# Reshaping an antibody interface on bacterial MsrB

The starting design was an antibody Fv resting mostly on the surface loops of bacterial peptide methionine sulfoxide reductase MsrB. Both its heavy chain (HC) and light chain (LC) touched the target. All structures and binding outcomes here were computed, with none measured experimentally.

Target sequence: MTTPIEKTDAEWKALLAEKGAEPAAFEVTRHAATERPFTGKYEAHWDDGTYHCICCGAKLFESSTKFDAGCGWPSFSQEAVPGAIRNIVDRSHGMVRTENVCANCGAHLGHVFPDGPTETGLRYCMNSASLDFKKK

Starting design: VH: EVQLQESGPGLVKPSETLSLTCTVSGFSFHNYIVSWVRQPPGKGLEWLGVMFHLDFTFYNSVFKSRLTISKDNSKNQVSLKLSSVTAADTAVYYCARRTVTKTAFAYWGQGTLVTVSS VL: DIVLTQSPDSLAVSLGERATINCRASESFGKSGYTRIHWFQQKPGQPPKLLIYRASKRDSGIPDRFSGSGSRTDFTLTISSLQAEDVAVYYCHQTSRPEFTFGGGTKVEIK

Numbering runs sequentially along each chain, and residues without an HC or LC label belong to MsrB. HC CDR2 covered Arg36, Pro37, Phe38 and Trp73, while HC CDR3 lay against Ala69 and Gly70. LC CDR1 met Glu43, Trp46 and Asp68, and LC CDR3 leaned on Phe38.

## Around the Asp68 to Gly70 loop

The first variant made HC Val100Ile, lengthening a CDR3 residue that touched Ala69. Predicted binding was about the same, so it was set aside. Isoleucine also reached Arg123, but HC Thr103 left Gly70, perhaps offsetting the gain.

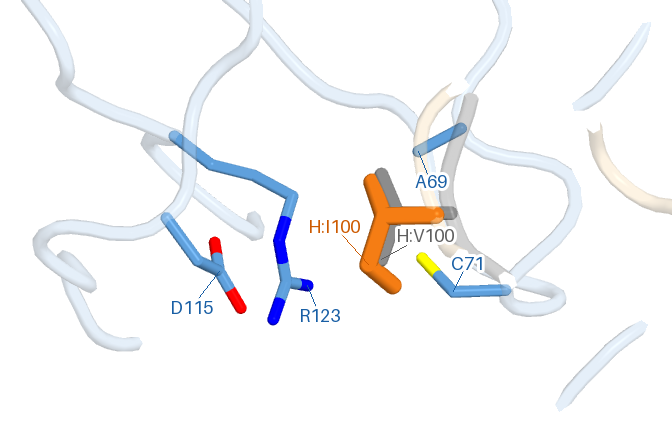
HC Val100Ile near Ala69 and Arg123, with the old side chain gray, the new one orange and target residues blue. Here and below, any dashes link polar atoms that lie close in one sampled model; the description keeps to bonds found in a majority of the models.

LC Arg36Thr and LC Phe100Met came next. The CDR1 arginine had formed salt bridges with Glu43 and Asp68, and the CDR3 phenylalanine had touched Phe38. The pair scored level with the starting design and was not kept. Both replacements largely lost touch with MsrB, so the contacts do not explain the tie.

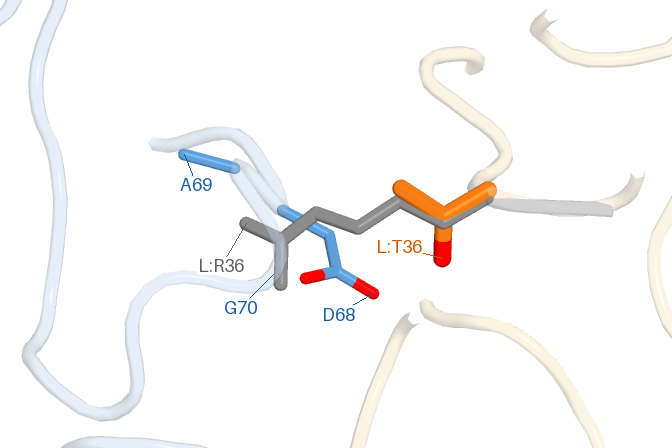
LC Arg36Thr near Asp68 and Gly70, with the old binder overlaid on the new pose.

HC Arg98Tyr and LC Arg36Tyr replaced the CDR3 arginine that hydrogen-bonded to the Ala69 and Gly70 backbone, along with the salt-bridging LC arginine. This variant underperformed in silico. HC Tyr98 kept the backbone bonds and LC Tyr36 hydrogen-bonded to Asp68, but packing against Gly70 disappeared. Rigid rings may fit this loop poorly.

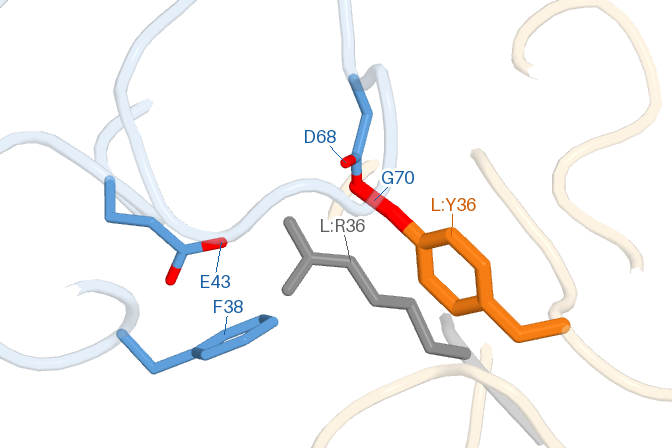
LC Arg36Tyr beside Glu43, Asp68 and Gly70.

## The aromatic patches and their edges

HC Phe52His altered a CDR2 ring lying against Pro37, Phe38 and Cys71. It was predicted to boost binding and became the best design so far. Histidine preserved those contacts, reached Trp73 and hydrogen-bonded to the Cys71 backbone. A ring with polar nitrogens probably suited a site that mixes nonpolar side chains with exposed backbone.

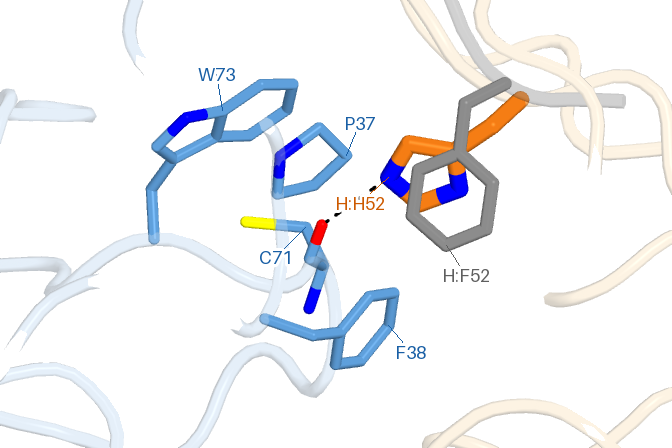
HC Phe52His among Pro37, Phe38, Cys71 and Trp73.

On that background, LC Tyr34Val removed a CDR1 ring that touched Trp46 and Asp68. Predicted binding hardly moved, and tyrosine stayed. Valine reached both residues too, suggesting that a large ring was unnecessary.

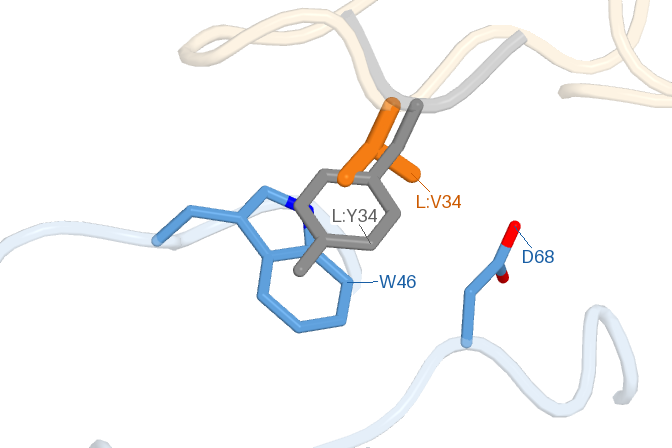
LC Tyr34Val beside Trp46 and Asp68.

HC Leu54Arg put a charge where CDR2 now rested on Thr34 and His93. It scored alongside the best design so far and was dropped. Arginine hydrogen-bonded to both, but repulsion from nearby Arg97 may have cancelled the benefit.

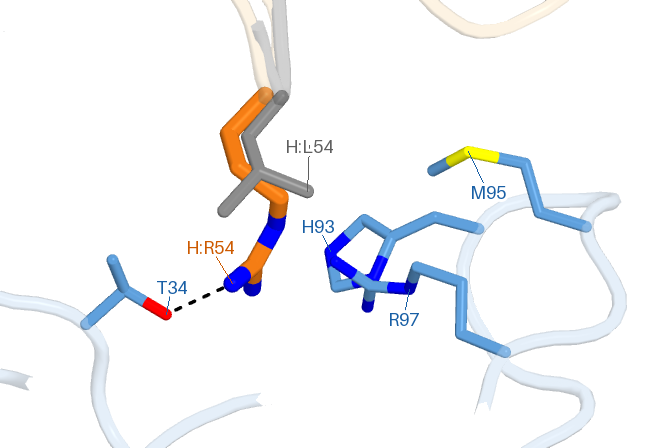
HC Leu54Arg near Thr34, His93 and Arg97.

HC His30Trp, HC Val100Ile and LC Tyr34His were then combined. By this stage, HC His30 in CDR1 touched Phe113 and hydrogen-bonded to the Val96 backbone, while HC Val100 met Ala69 and LC Tyr34 met Trp46 and Asp68. Predicted binding was stronger, and all three were carried forward.

HC Trp30 packed against Phe113 without the hydrogen bond, HC Ile100 added Arg123, and LC His34 retained only Trp46. Broader nonpolar packing may have helped, but no substitution can take the credit, and isoleucine alone had earlier made no difference.

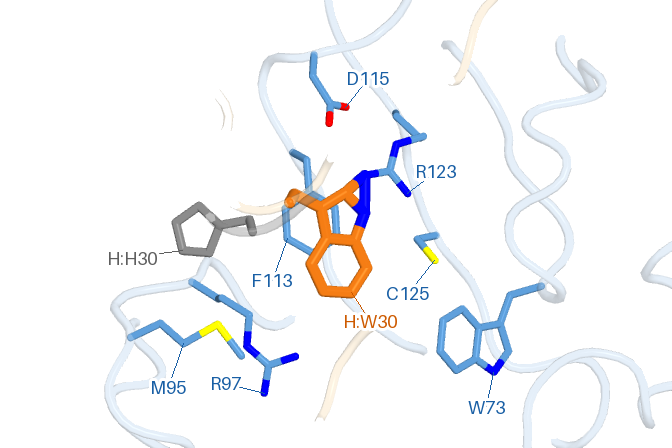
HC His30Trp near Met95, Phe113 and Arg123.

HC Phe58Val shrank a CDR2 residue covering Arg36, Pro37 and Phe38, while LC Gly33Ser changed one that grazed Asp68. The variant scored below the best design so far. Valine hardly reached Arg36, and serine made no lasting contact. Losing the ring's packing with no new interaction in return was a plausible cost.

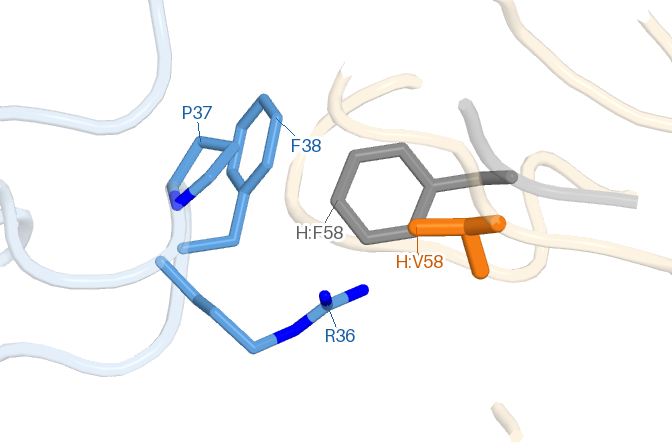
HC Phe58Val beside Arg36, Pro37 and Phe38.

## Across the heavy- and light-chain loops

HC Ile100His, LC His34Met and LC Arg54Lys changed residues that respectively touched Ala69 and Arg123, rested on Trp46, and brushed Asp68. Predicted binding was much weaker. LC Met34 added contact with Asp68, and LC Lys54 formed a salt bridge to it, while HC His100 traded Arg123 for Asp115. That trade may have hurt, though the contacts hardly explain so large a drop.

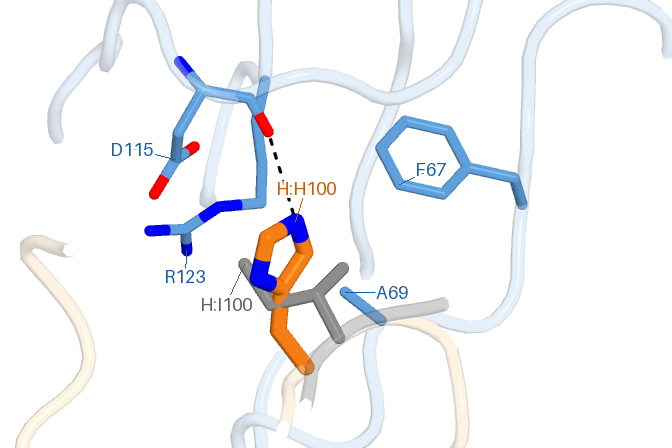
HC Ile100His near Ala69, Asp115 and Arg123.

HC Leu54Met was paired with HC Thr103Gln, at positions touching Thr34 and His93, and Asp68 and Gly70, respectively. Together they were predicted to diminish binding. Methionine spread onto Trp73, Arg97 and His111, and glutamine hydrogen-bonded to the Asp68 backbone. However, HC Arg98 lost its bond to Ala69, so the longer side chains may have unsettled their neighbors.

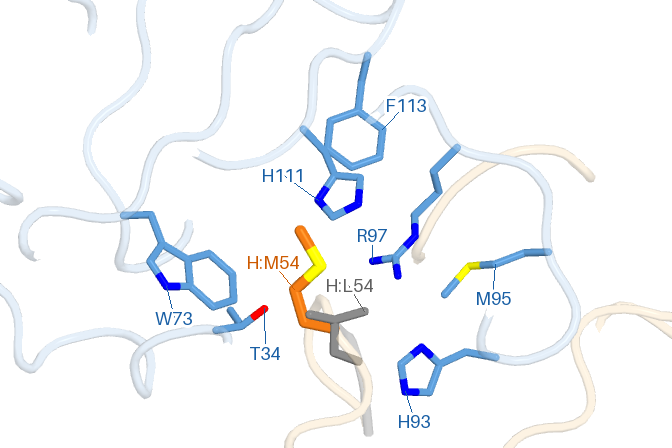
HC Leu54Met among Thr34, Trp73, Arg97 and His111.

Next came HC His53Arg, HC Phe56Leu and HC Arg98Phe. The histidine had touched Trp73, the phenylalanine had covered Arg36, Pro37 and Trp73, and the arginine had bonded to the Ala69 backbone. This variant scored far below the best design so far.

HC Arg53 brought its positive charge near Arg123, HC Leu56 retained only Pro37, and HC Phe98 made no hydrogen bond. HC Thr57 also lost its backbone bond to Arg36. Repulsion and lost contacts probably compounded each other.

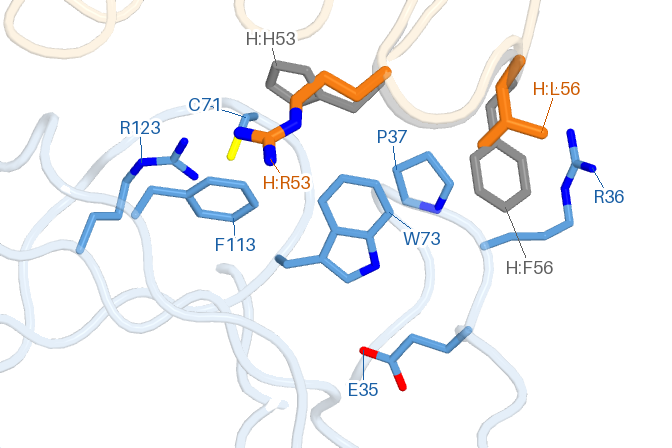
HC Phe56Leu and HC His53Arg near Arg36, Pro37, Trp73 and Arg123.

HC Phe29Arg, HC Leu54Ala and LC Arg36Gly replaced residues contacting Met95, the Thr34 and His93 edge, and the acidic pair Glu43 and Asp68, respectively. The combination underperformed in silico. All three positions largely disengaged, and HC His53 left Trp73. The decline probably reflected these scattered losses together.

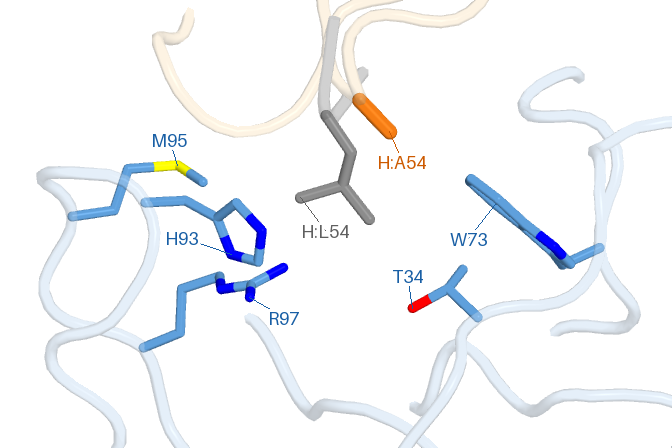
HC Leu54Ala near Thr34, Trp73 and His93.

HC Phe29Trp enlarged the ring on Met95, accompanied by LC Gly33Ser near Asp68 and LC Arg36Ile at the salt bridges. Predicted binding was weaker. Tryptophan added Arg97, serine had no stable partner, and isoleucine merely packed against Asp68. Because threonine had been tolerated at LC position 36, the missing salt bridges seem an incomplete explanation. The loss of HC Thr57's backbone bond may also have mattered.

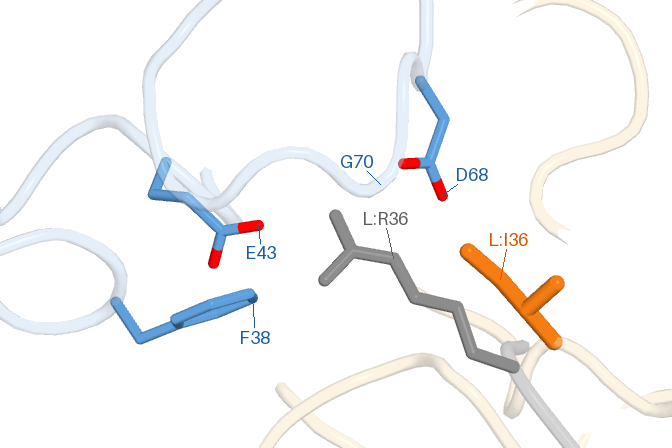
LC Arg36Ile beside Glu43, Asp68 and Gly70.

HC Phe58Asp and HC Arg98Gln replaced the ring over Arg36, Pro37 and Phe38 and the arginine that bonded to Ala69 and touched Gly70 and Cys71. The pair outperformed the best design so far in silico and took its place.

Aspartate formed a salt bridge with Arg36, and glutamine hydrogen-bonded to the Gly70 backbone. HC Ile33 gained contact with Cys71, although HC His52 lost its bond there. Unlike valine, aspartate offered charge pairing in exchange for the ring, a plausible advantage that was never tested alone.

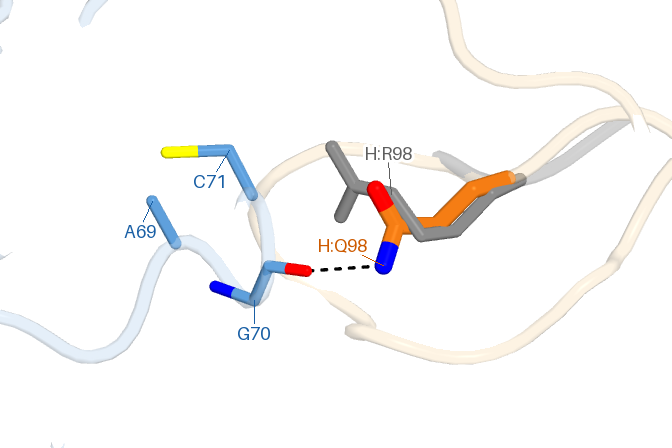
HC Arg98Gln beside Ala69, Gly70 and Cys71.

## The Met95 and Asp115 side

HC Trp30Ser, HC Asn31Arg and HC Thr57Ala followed. Tryptophan now lay on Met95, asparagine hydrogen-bonded to Asp115 and Arg123, and threonine bonded to Arg36 through its backbone. Predicted binding held steady, and the variant was not adopted. Serine nearly lost Met95, while arginine touched Phe113 and formed a salt bridge with Asp115, possibly compensating. Alanine kept the backbone bond, which needs no particular side chain.

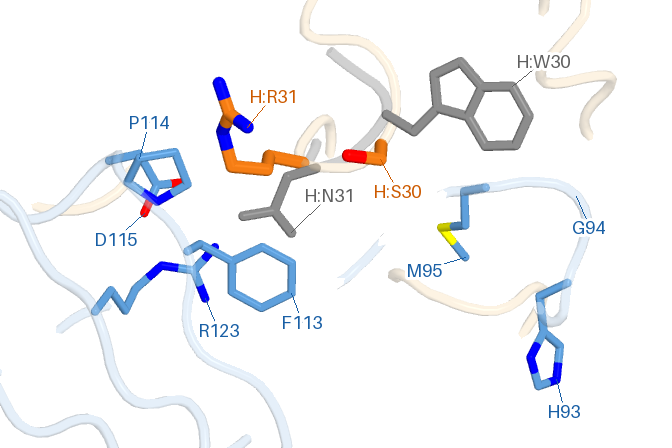
HC Asn31Arg and HC Trp30Ser near Met95, Phe113 and Asp115.

HC Trp30Asn revisited the Met95 contact, together with LC Ser96Asn at a CDR3 position skimming Phe38 and Glu43. The pair scored about even and was left behind. HC Asn30 still touched Met95 and LC Asn96 remained peripheral, suggesting that tryptophan's bulk was dispensable here.

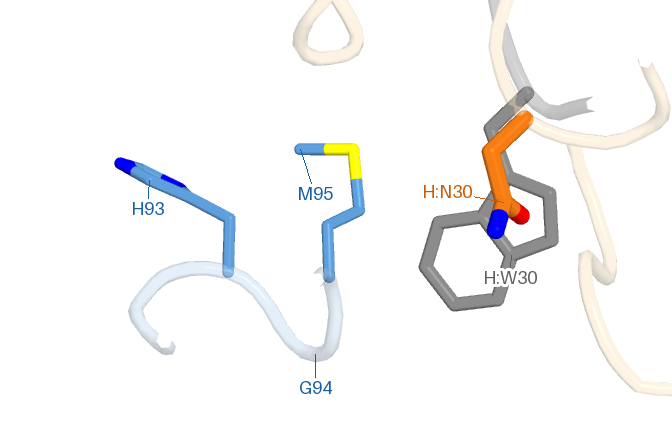
HC Trp30Asn near His93, Gly94 and Met95.

HC His52Met, HC Ile100Tyr and LC Arg97Leu changed residues that respectively touched Pro37 and Phe38, met Ala69 and Arg123, and grazed Phe38. They were predicted to diminish binding. Methionine and leucine made much the same contacts as before. Tyrosine hydrogen-bonded to the Asp115 backbone but gave up Arg123, as histidine had, hinting that rings fit this position poorly.

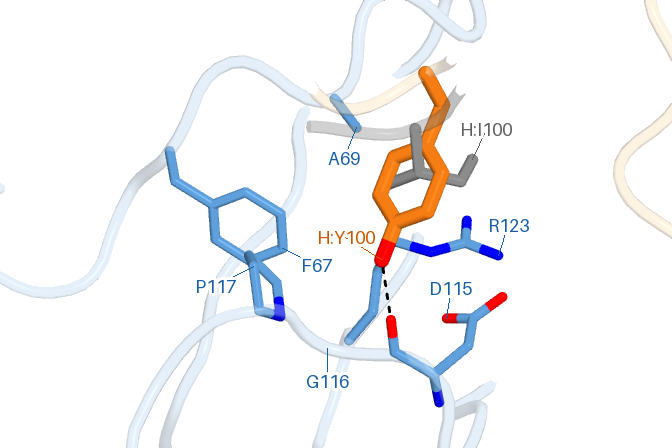
HC Ile100Tyr near Ala69, Asp115 and Arg123.

## The complete interface

The best design overall carried HC His30Trp, HC Phe52His, HC Phe58Asp, HC Arg98Gln, HC Val100Ile and LC Tyr34His. It scored far above the starting design, and its interface was predicted with confidence.

Final design: VH: EVQLQESGPGLVKPSETLSLTCTVSGFSFWNYIVSWVRQPPGKGLEWLGVMHHLDFTDYNSVFKSRLTISKDNSKNQVSLKLSSVTAADTAVYYCARQTITKTAFAYWGQGTLVTVSS VL: DIVLTQSPDSLAVSLGERATINCRASESFGKSGHTRIHWFQQKPGQPPKLLIYRASKRDSGIPDRFSGSGSRTDFTLTISSLQAEDVAVYYCHQTSRPEFTFGGGTKVEIK

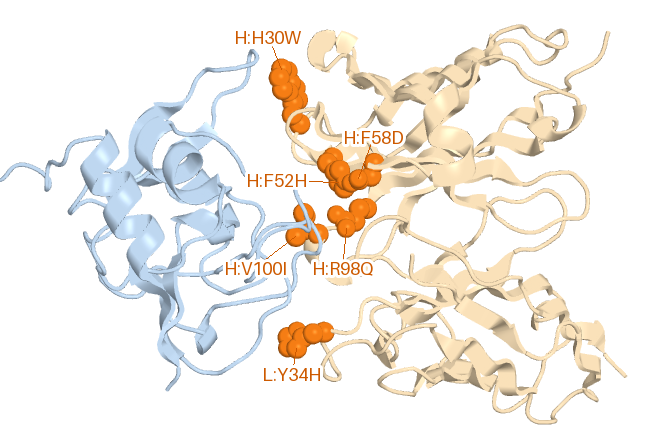
The final complex, with MsrB pale blue, the antibody pale orange and side chains that differ from the start shown as orange spheres.

## What MsrB wants from a binder

The predictions favor rings over Pro37, Phe38 and Trp73, supplied by HC His52, HC His53 and HC Phe56. Histidine at HC position 52 was the only substitution to improve predicted binding on its own. They also favor HC Asp58 facing Arg36, paired with the neutral, polar HC Gln98 against the Gly70 backbone.

Elsewhere, the models prefer a branched aliphatic residue at HC position 100, beside Ala69 and Arg123. LC Arg36 complements Glu43 and Asp68 and is a sensible default, although one variant did equally well without it. HC position 30 and LC position 34 appear tolerant of smaller side chains.

The predictions discourage rings at HC positions 98 and 100, a small nonpolar residue at HC position 58, and arginine at HC position 53 near Arg123. These cautions all come from combined substitutions, so individual blame remains uncertain. Extra contacts alone were a poor guide to predicted binding.